Student: The target is a BRCT domain-containing protein from a Flavobacteriaceae bacterium, possibly just one domain of it: MNTKESLQGKAIVISGVFEKYSRKELKAIIGEGGGKASSSISKNTSFILAGDKMGPNKKLKAEELNIEMIGEEEFIKKYI

The starting binder is an antibody Fv, numbered sequentially along each chain: VH: QVQLQESGPGLVAPSQSLSITCTVSGFTRRFYDDNWVRQPPGKGLEWLGMIILVGFIRYNSALKSRLSISKDNSKSQVFLKMNSLHTDDTARYYCARWYYYDKDYWGQGTTLTVSS VL: DIVLTQSPASLSASVGETVTITCRASGNIGRRLAWYQQKQGKSPQLLVYYTSKLADGVPSRFSGSGSGTQYSLKINSLQPDDFGSYYCQHSNYSPITFGGGTKLEIK

Where on the target does it sit?

Tutor: On the loop from Val17 to Ser22 and the helical surface around Glu25, Ile29, Glu73 and Lys77, with Lys4 and Ile80 nearby. The structures are modelled rather than measured, so every effect on binding is a prediction. Binder residues are marked heavy or light, and each trial is compared with the baseline, the best design so far.

Student: What does light p.Ser91Glu do, in CDR-L3?

Tutor: The serine only grazes target Glu19. With glutamate, the predicted effect is positive, and this becomes the baseline. It forms a salt bridge and a backbone hydrogen bond with target Lys20, while light Arg32 gains a salt bridge to target Glu19. Pairing these loop charges probably explains the gain.

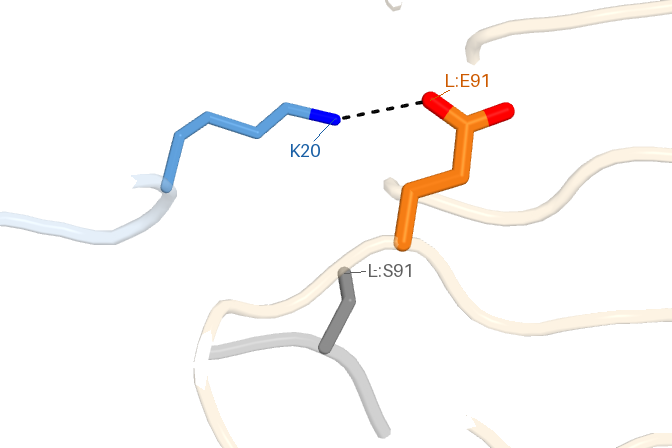
Light p.Ser91Glu beside target Lys20, with the old side chain gray, the new one orange and target residues blue. Each close-up shows one of several predicted models, with close polar atoms joined by dashes; the text goes by what most predictions agree on, which may be fewer bonds.

Student: How about heavy p.Ile52Ala and p.Arg58Lys with light p.Tyr93Gln?

Tutor: In CDR-H2, heavy Ile52 rests against target Tyr21 and Glu25, and heavy Arg58 bonds to the target's Lys20 backbone and pairs with its Glu25. Light Tyr93 lies along target Glu19 to Tyr21. The variant underperforms badly in silico, so the baseline stays. The model cannot place it reliably. Disturbing neighboring contacts together may be too much, but no single mutation can be blamed.

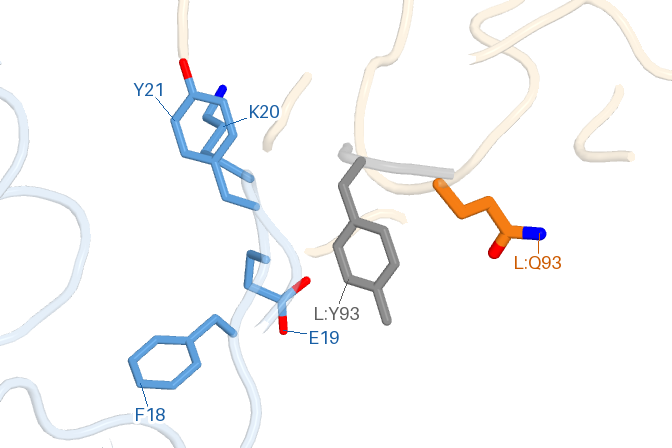
Light p.Tyr93Gln laid onto the earlier pose, with target Phe18, Glu19, Lys20 and Tyr21.

Student: And heavy p.Asp102Gly, in CDR-H3?

Tutor: The aspartate just brushes target Asn2. The variant is expected to be a weaker binder and is dropped. Its pose is uncertain, and so faint a contact explains little. Glycine may make the loop too flexible.

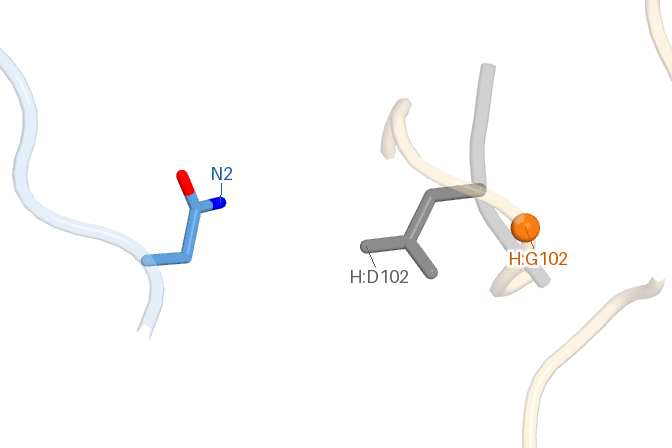
Heavy p.Asp102Gly near target Asn2.

Student: What happens with heavy p.Tyr100Gly and light p.Tyr50Phe?

Tutor: In the baseline, heavy Tyr100 leans on target Lys20, while light Tyr50, in CDR-L2, has no lasting contact. The modelled interaction gets stronger, and both mutations carry forward. The glycine skims target Lys20 and Ile76, light Phe50 meets target Glu73, and heavy Tyr99 now reaches target Ile80. Removing a bulky ring may let CDR-H3 settle differently, though either mutation could be responsible.

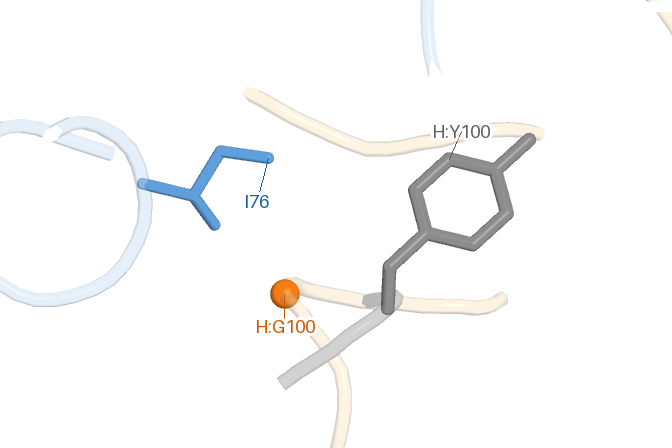
Heavy p.Tyr100Gly near target Ile76, with the old binder laid onto the new pose.

Student: What about heavy p.Tyr99Val with light p.Tyr49Asn and p.Ile96Val?

Tutor: Heavy Tyr99 touches target Ile80 and hydrogen-bonds to its backbone. Neither light Tyr49, in the framework, nor light Ile96 makes steady contact. This combination outperforms in silico and becomes the baseline. Heavy Val99 hardly reaches target Ile80, but heavy Arg29 takes over the backbone bond, and heavy Phe31 gains target Leu7 and Gly33. CDR-H1 may sit more snugly, though the credit cannot be divided.

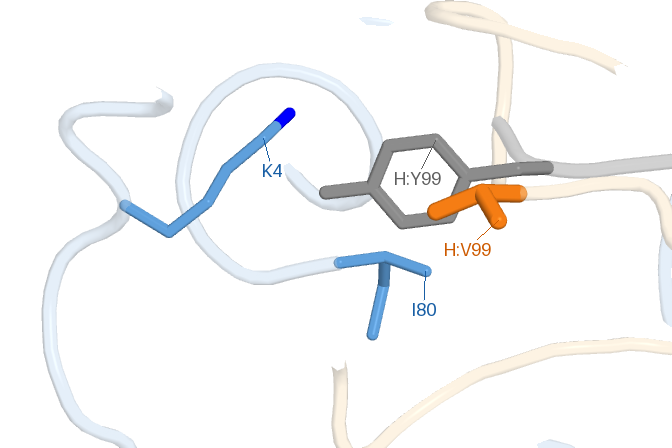
Heavy p.Tyr99Val with target Lys4 and Ile80.

Student: Does light p.Pro95Ser change anything?

Tutor: This CDR-L3 proline has no regular contact with the target. The variant is more likely to bind, by the model, and is kept. The serine makes no contact either. Heavy Val54 gains target Ile29, while heavy Phe31 loses the contacts it has just acquired. These shifts do not clearly explain the gain, which may come from loop shape.

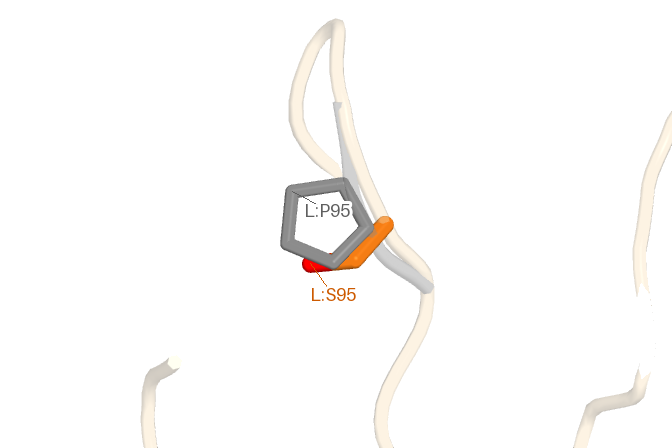
Light p.Pro95Ser, with no target residue close enough to draw.

Student: And heavy p.Asp33Leu with p.Arg58His?

Tutor: Heavy Asp33, in CDR-H1, touches and hydrogen-bonds to target Tyr21, and heavy Arg58 still holds target Lys20 and Glu25. The predicted effect is strongly negative, so neither is kept. No dependable pose emerges. Leucine's side chain cannot hydrogen-bond, and histidine is shorter than arginine and mostly neutral, so either could undo this polar network.

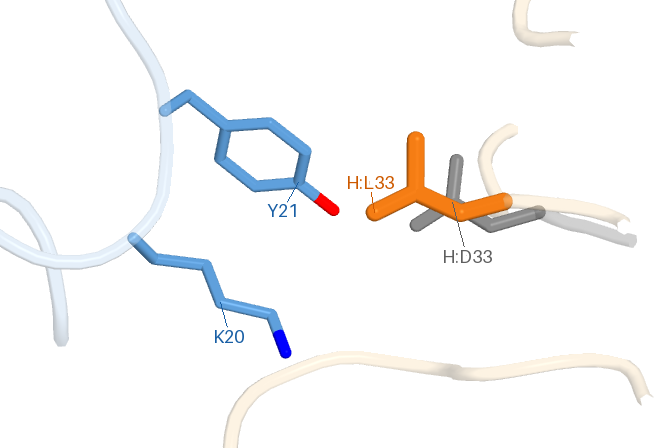
Heavy p.Asp33Leu with target Lys20 and Tyr21.

Student: What about heavy p.Arg58Glu alone?

Tutor: It replaces the same arginine, bonded to the target's Lys20 backbone and Glu25. The variant is expected to be a much weaker binder and is discarded. The antibody adopts a different pose, with the glutamate paired to target Lys77 but close to the like charge of Glu73. Repulsion from target Glu25 probably disfavors the original placement.

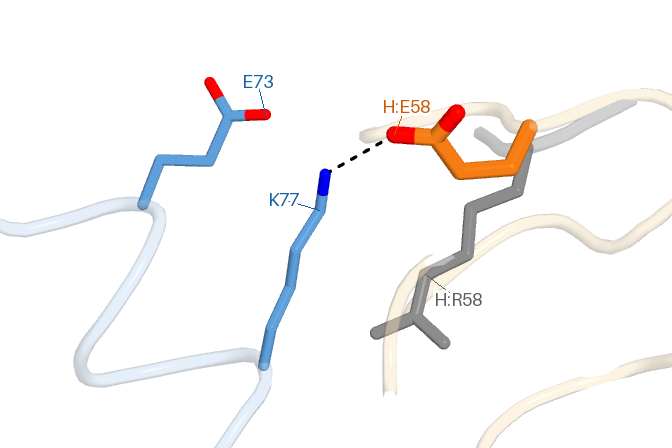
Heavy p.Arg58Glu with target Glu73 and Lys77, the old binder laid onto the new pose.

Student: How do heavy p.Gly55Thr and p.Trp98Phe fare with light p.Tyr93Lys?

Tutor: Neither heavy residue has a stable target contact. Light Tyr93 lies against target Glu19 and Tyr21, bonding backbone to backbone with Glu19. The modelled interaction gets stronger, making this the baseline. Light Lys93 keeps that bond, adds one to the target's Phe18 backbone, and stretches along Lys20, Tyr21 and Ser22. Heavy Asp33 also regains a salt bridge with target Lys20. The lysine's reach is a plausible cause, but the heavy mutations, though still out of contact, may contribute.

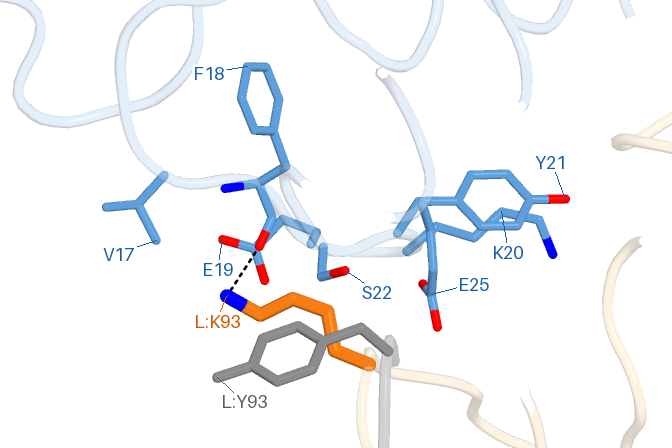
Light p.Tyr93Lys with target Val17 through Ser22 and Glu25.

Student: Then what does light p.Lys93Arg do?

Tutor: It swaps the lysine lying along that target loop for another long cation. The predicted effect is about neutral, so lysine stays. Arginine keeps the backbone bonds to target Phe18 and Glu19, suggesting that either side chain suits the spot.

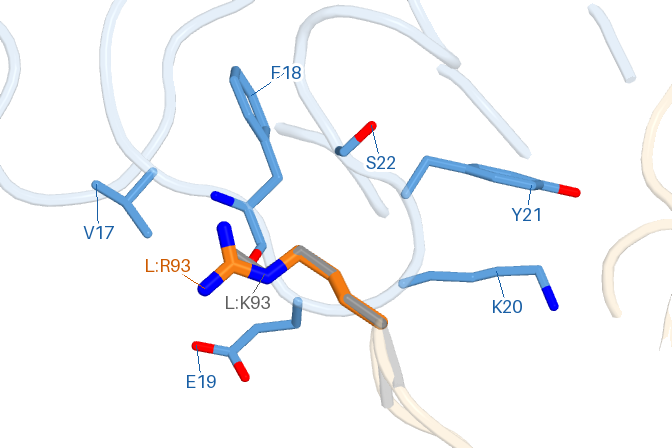
Light p.Lys93Arg with target Val17 through Ser22.

Student: And heavy p.Arg30Gly, in CDR-H1?

Tutor: This arginine only skirts target Glu32 and Gly33. The variant is far less likely to bind, by the model, and is set aside. The glycine makes no steady contact, and neighboring heavy Arg29 loses target Lys4 and Ile80. Heavy Arg30 may support the loop's shape or provide attraction toward target Glu32.

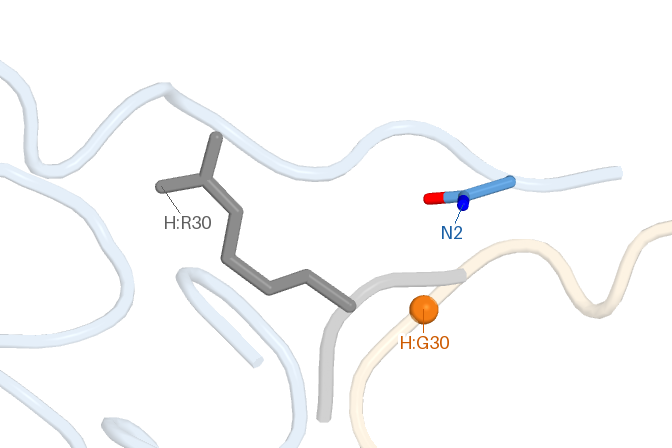
Heavy p.Arg30Gly with target Asn2, the old binder laid onto the new pose.

Student: What of heavy p.Asp33Ile and p.Tyr101Trp with light p.Lys93Ser?

Tutor: Heavy Asp33 bonds to target Lys20 and Tyr21, heavy Tyr101 spans target Lys20, Glu73, Ile76 and Lys77, and light Lys93 follows the target loop. The modelled interaction gets much weaker, and the baseline holds. The isoleucine still touches target Tyr21 but makes neither polar bond, the tryptophan misses target Lys77, and the serine loses target Phe18. Light Arg32 also loses its salt bridge. The lost polar bonds are likely culprits, though none is isolated.

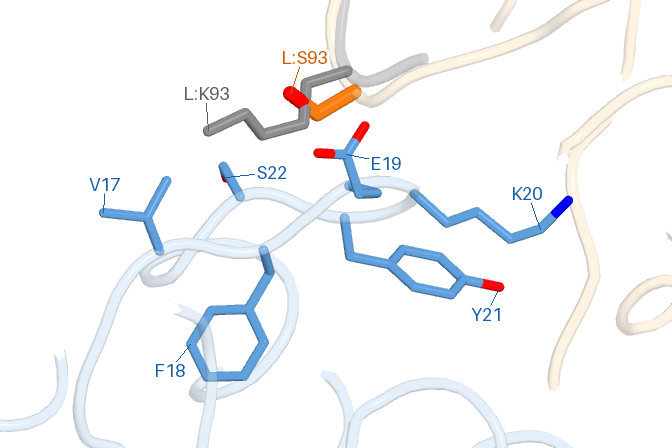
Light p.Lys93Ser with target Val17 through Ser22.

Student: How about heavy p.Arg29Ile and p.Gly100Leu with light p.Asn92Ser?

Tutor: Heavy Arg29 bonds to the target's Ile80 backbone and touches its Lys4, despite their like charges. Heavy Gly100 and light Asn92 make only glancing contact around target Lys20. The set underperforms in silico and is not adopted. Neither new heavy residue holds the target, and the serine remains marginal. Heavy Phe31 loses target Leu7, Ile29 and Ile80, so CDR-H1 may have slipped, even though heavy Arg30 now pairs with target Glu32.

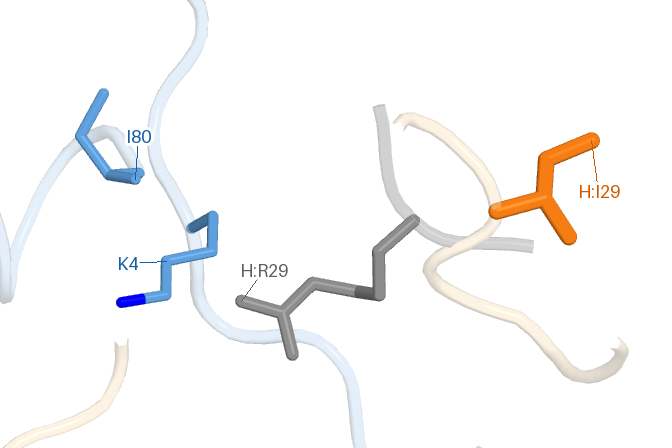
Heavy p.Arg29Ile with target Lys4 and Ile80.

Student: And heavy p.Gly100Trp and p.Tyr101Ser with light p.Phe50Gly?

Tutor: Heavy Gly100 is barely in contact, heavy Tyr101 covers target Lys20, Glu73, Ile76 and Lys77, and light Phe50 also meets target Glu73. The predicted effect is sharply negative, so these are left behind. The tryptophan reaches target Lys20 and Ile76, but the serine only grazes Ile76 and the new glycine loses contact. Heavy Asp102 also loses the baseline's salt bridge to target Lys4. The added ring apparently cannot replace those removed.

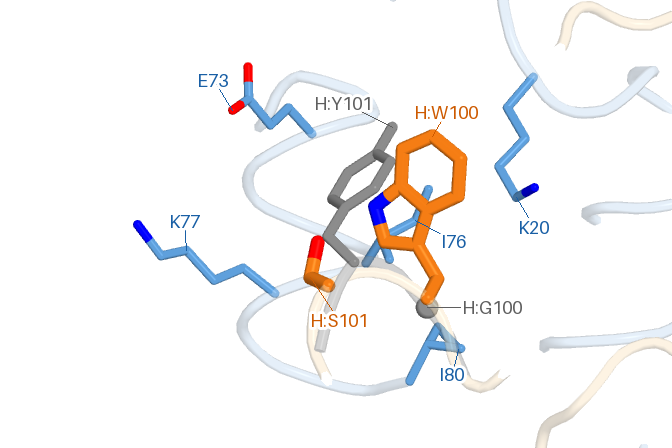
Heavy p.Tyr101Ser and p.Gly100Trp with target Lys20, Glu73, Ile76, Lys77 and Ile80.

Student: What does heavy p.Arg58Gln do?

Tutor: It puts a neutral amide in place of the arginine holding target Lys20 and Glu25. This variant is less likely to bind, by the model, and arginine stays. Glutamine scarcely reaches target Glu25 and makes neither bond. Its smaller penalty than glutamate's suggests that losing the positive charge hurts and reversing it hurts more.

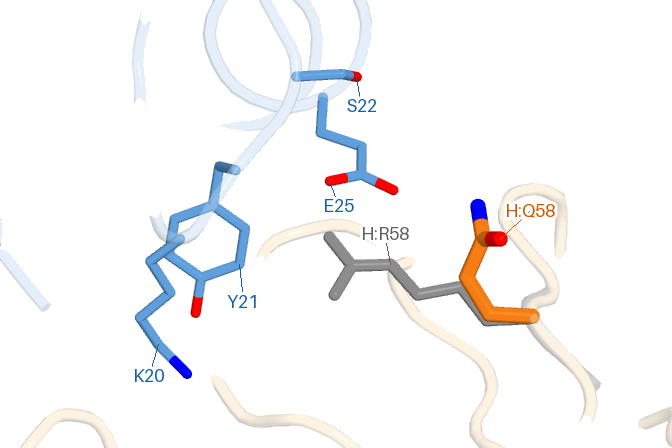
Heavy p.Arg58Gln with target Lys20, Tyr21, Ser22 and Glu25.

Student: And heavy p.Phe56Leu, in CDR-H2?

Tutor: The ring lies against target Lys24, Glu25 and Ala28. Leucine performs about equally in silico, leaving the baseline unchanged. It keeps target Lys24 and Glu25, though heavy Asp33 loses its salt bridge. A sizeable nonpolar group seems sufficient here.

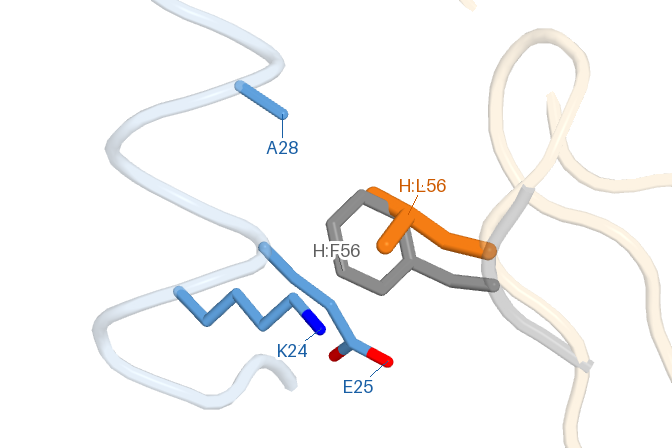
Heavy p.Phe56Leu with target Lys24, Glu25 and Ala28.

Student: What about heavy p.Phe31Met and p.Ile52Met with light p.Asn92Glu?

Tutor: Heavy Phe31 nestles among target Leu7, Ile29, Glu32, Gly33 and Ile80. Heavy Ile52 touches target Tyr21 and Glu25, and light Asn92 brushes target Glu19 and Lys20. A much weaker binder is expected, so none is kept. Heavy Met31 retains only target Ile29 and Ile80, heavy Met52 keeps its partners, and light Glu92 loses contact. Poorer filling of the patch, or repulsion from target Glu19, could be responsible.

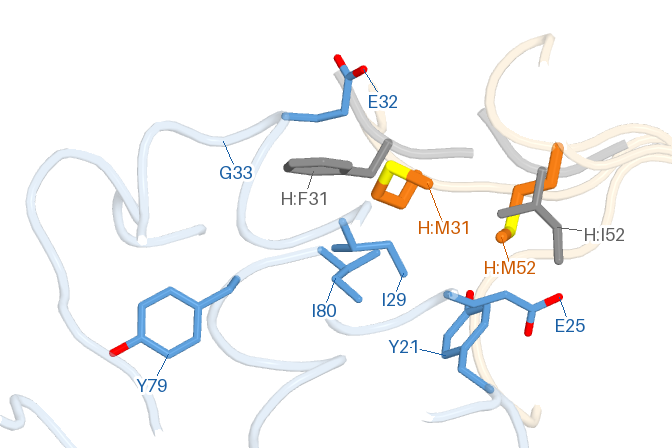
Heavy p.Phe31Met and p.Ile52Met with target Tyr21, Glu25, Ile29, Glu32, Gly33, Tyr79 and Ile80.

Student: And heavy p.Leu53Pro?

Tutor: This CDR-H2 leucine sits on target Ala28, Ile29 and Glu32. The modelled interaction gets weaker, so leucine remains. Proline touches target Tyr21 and Ile29, leaving Ala28 and Glu32 to heavy Val54. Its short, rigid ring probably fits the helix surface less well.

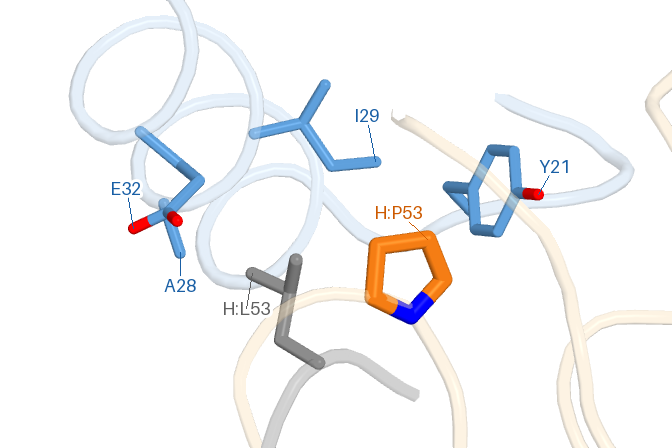
Heavy p.Leu53Pro with target Tyr21, Ala28, Ile29 and Glu32.

Student: Which design comes out best overall?

Tutor: The baseline from the ninth trial, which far outperforms the start in silico and has a confidently modelled interface. It carries heavy p.Gly55Thr, p.Trp98Phe, p.Tyr99Val and p.Tyr100Gly, plus light p.Tyr49Asn, p.Tyr50Phe, p.Ser91Glu, p.Tyr93Lys, p.Pro95Ser and p.Ile96Val.

Its sequence is: VH: QVQLQESGPGLVAPSQSLSITCTVSGFTRRFYDDNWVRQPPGKGLEWLGMIILVTFIRYNSALKSRLSISKDNSKSQVFLKMNSLHTDDTARYYCARFVGYDKDYWGQGTTLTVSS VL: DIVLTQSPASLSASVGETVTITCRASGNIGRRLAWYQQKQGKSPQLLVNFTSKLADGVPSRFSGSGSGTQYSLKINSLQPDDFGSYYCQHENKSSVTFGGGTKLEIK

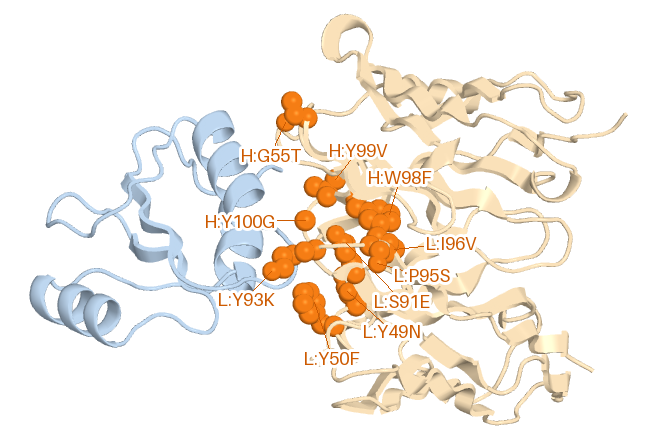
The final complex, with the target pale blue, the binder pale orange and side chains that differ from the start as orange spheres.

Student: So what does this target want from a binder?

Tutor: The predictions favor complementary charges around its loop: light Glu91 and heavy Asp33 for target Lys20, light Arg32 for target Glu19, and heavy Arg58 for target Glu25. Lysine or arginine at light 93 reaches the loop's backbone.

On the target's helical surface, they favor nonpolar bulk: leucine at heavy 53, phenylalanine or leucine at heavy 56, and probably the rings of heavy Phe31, heavy Tyr101 and light Phe50, although those are changed only in combinations.

They disfavor neutralizing or reversing heavy Arg58, proline at heavy 53, and glycine at heavy 30 or 102, even where the original contact looks faint. With less certainty, they also argue against nonpolar residues at heavy 29 or 33 and bulky ones at heavy 100.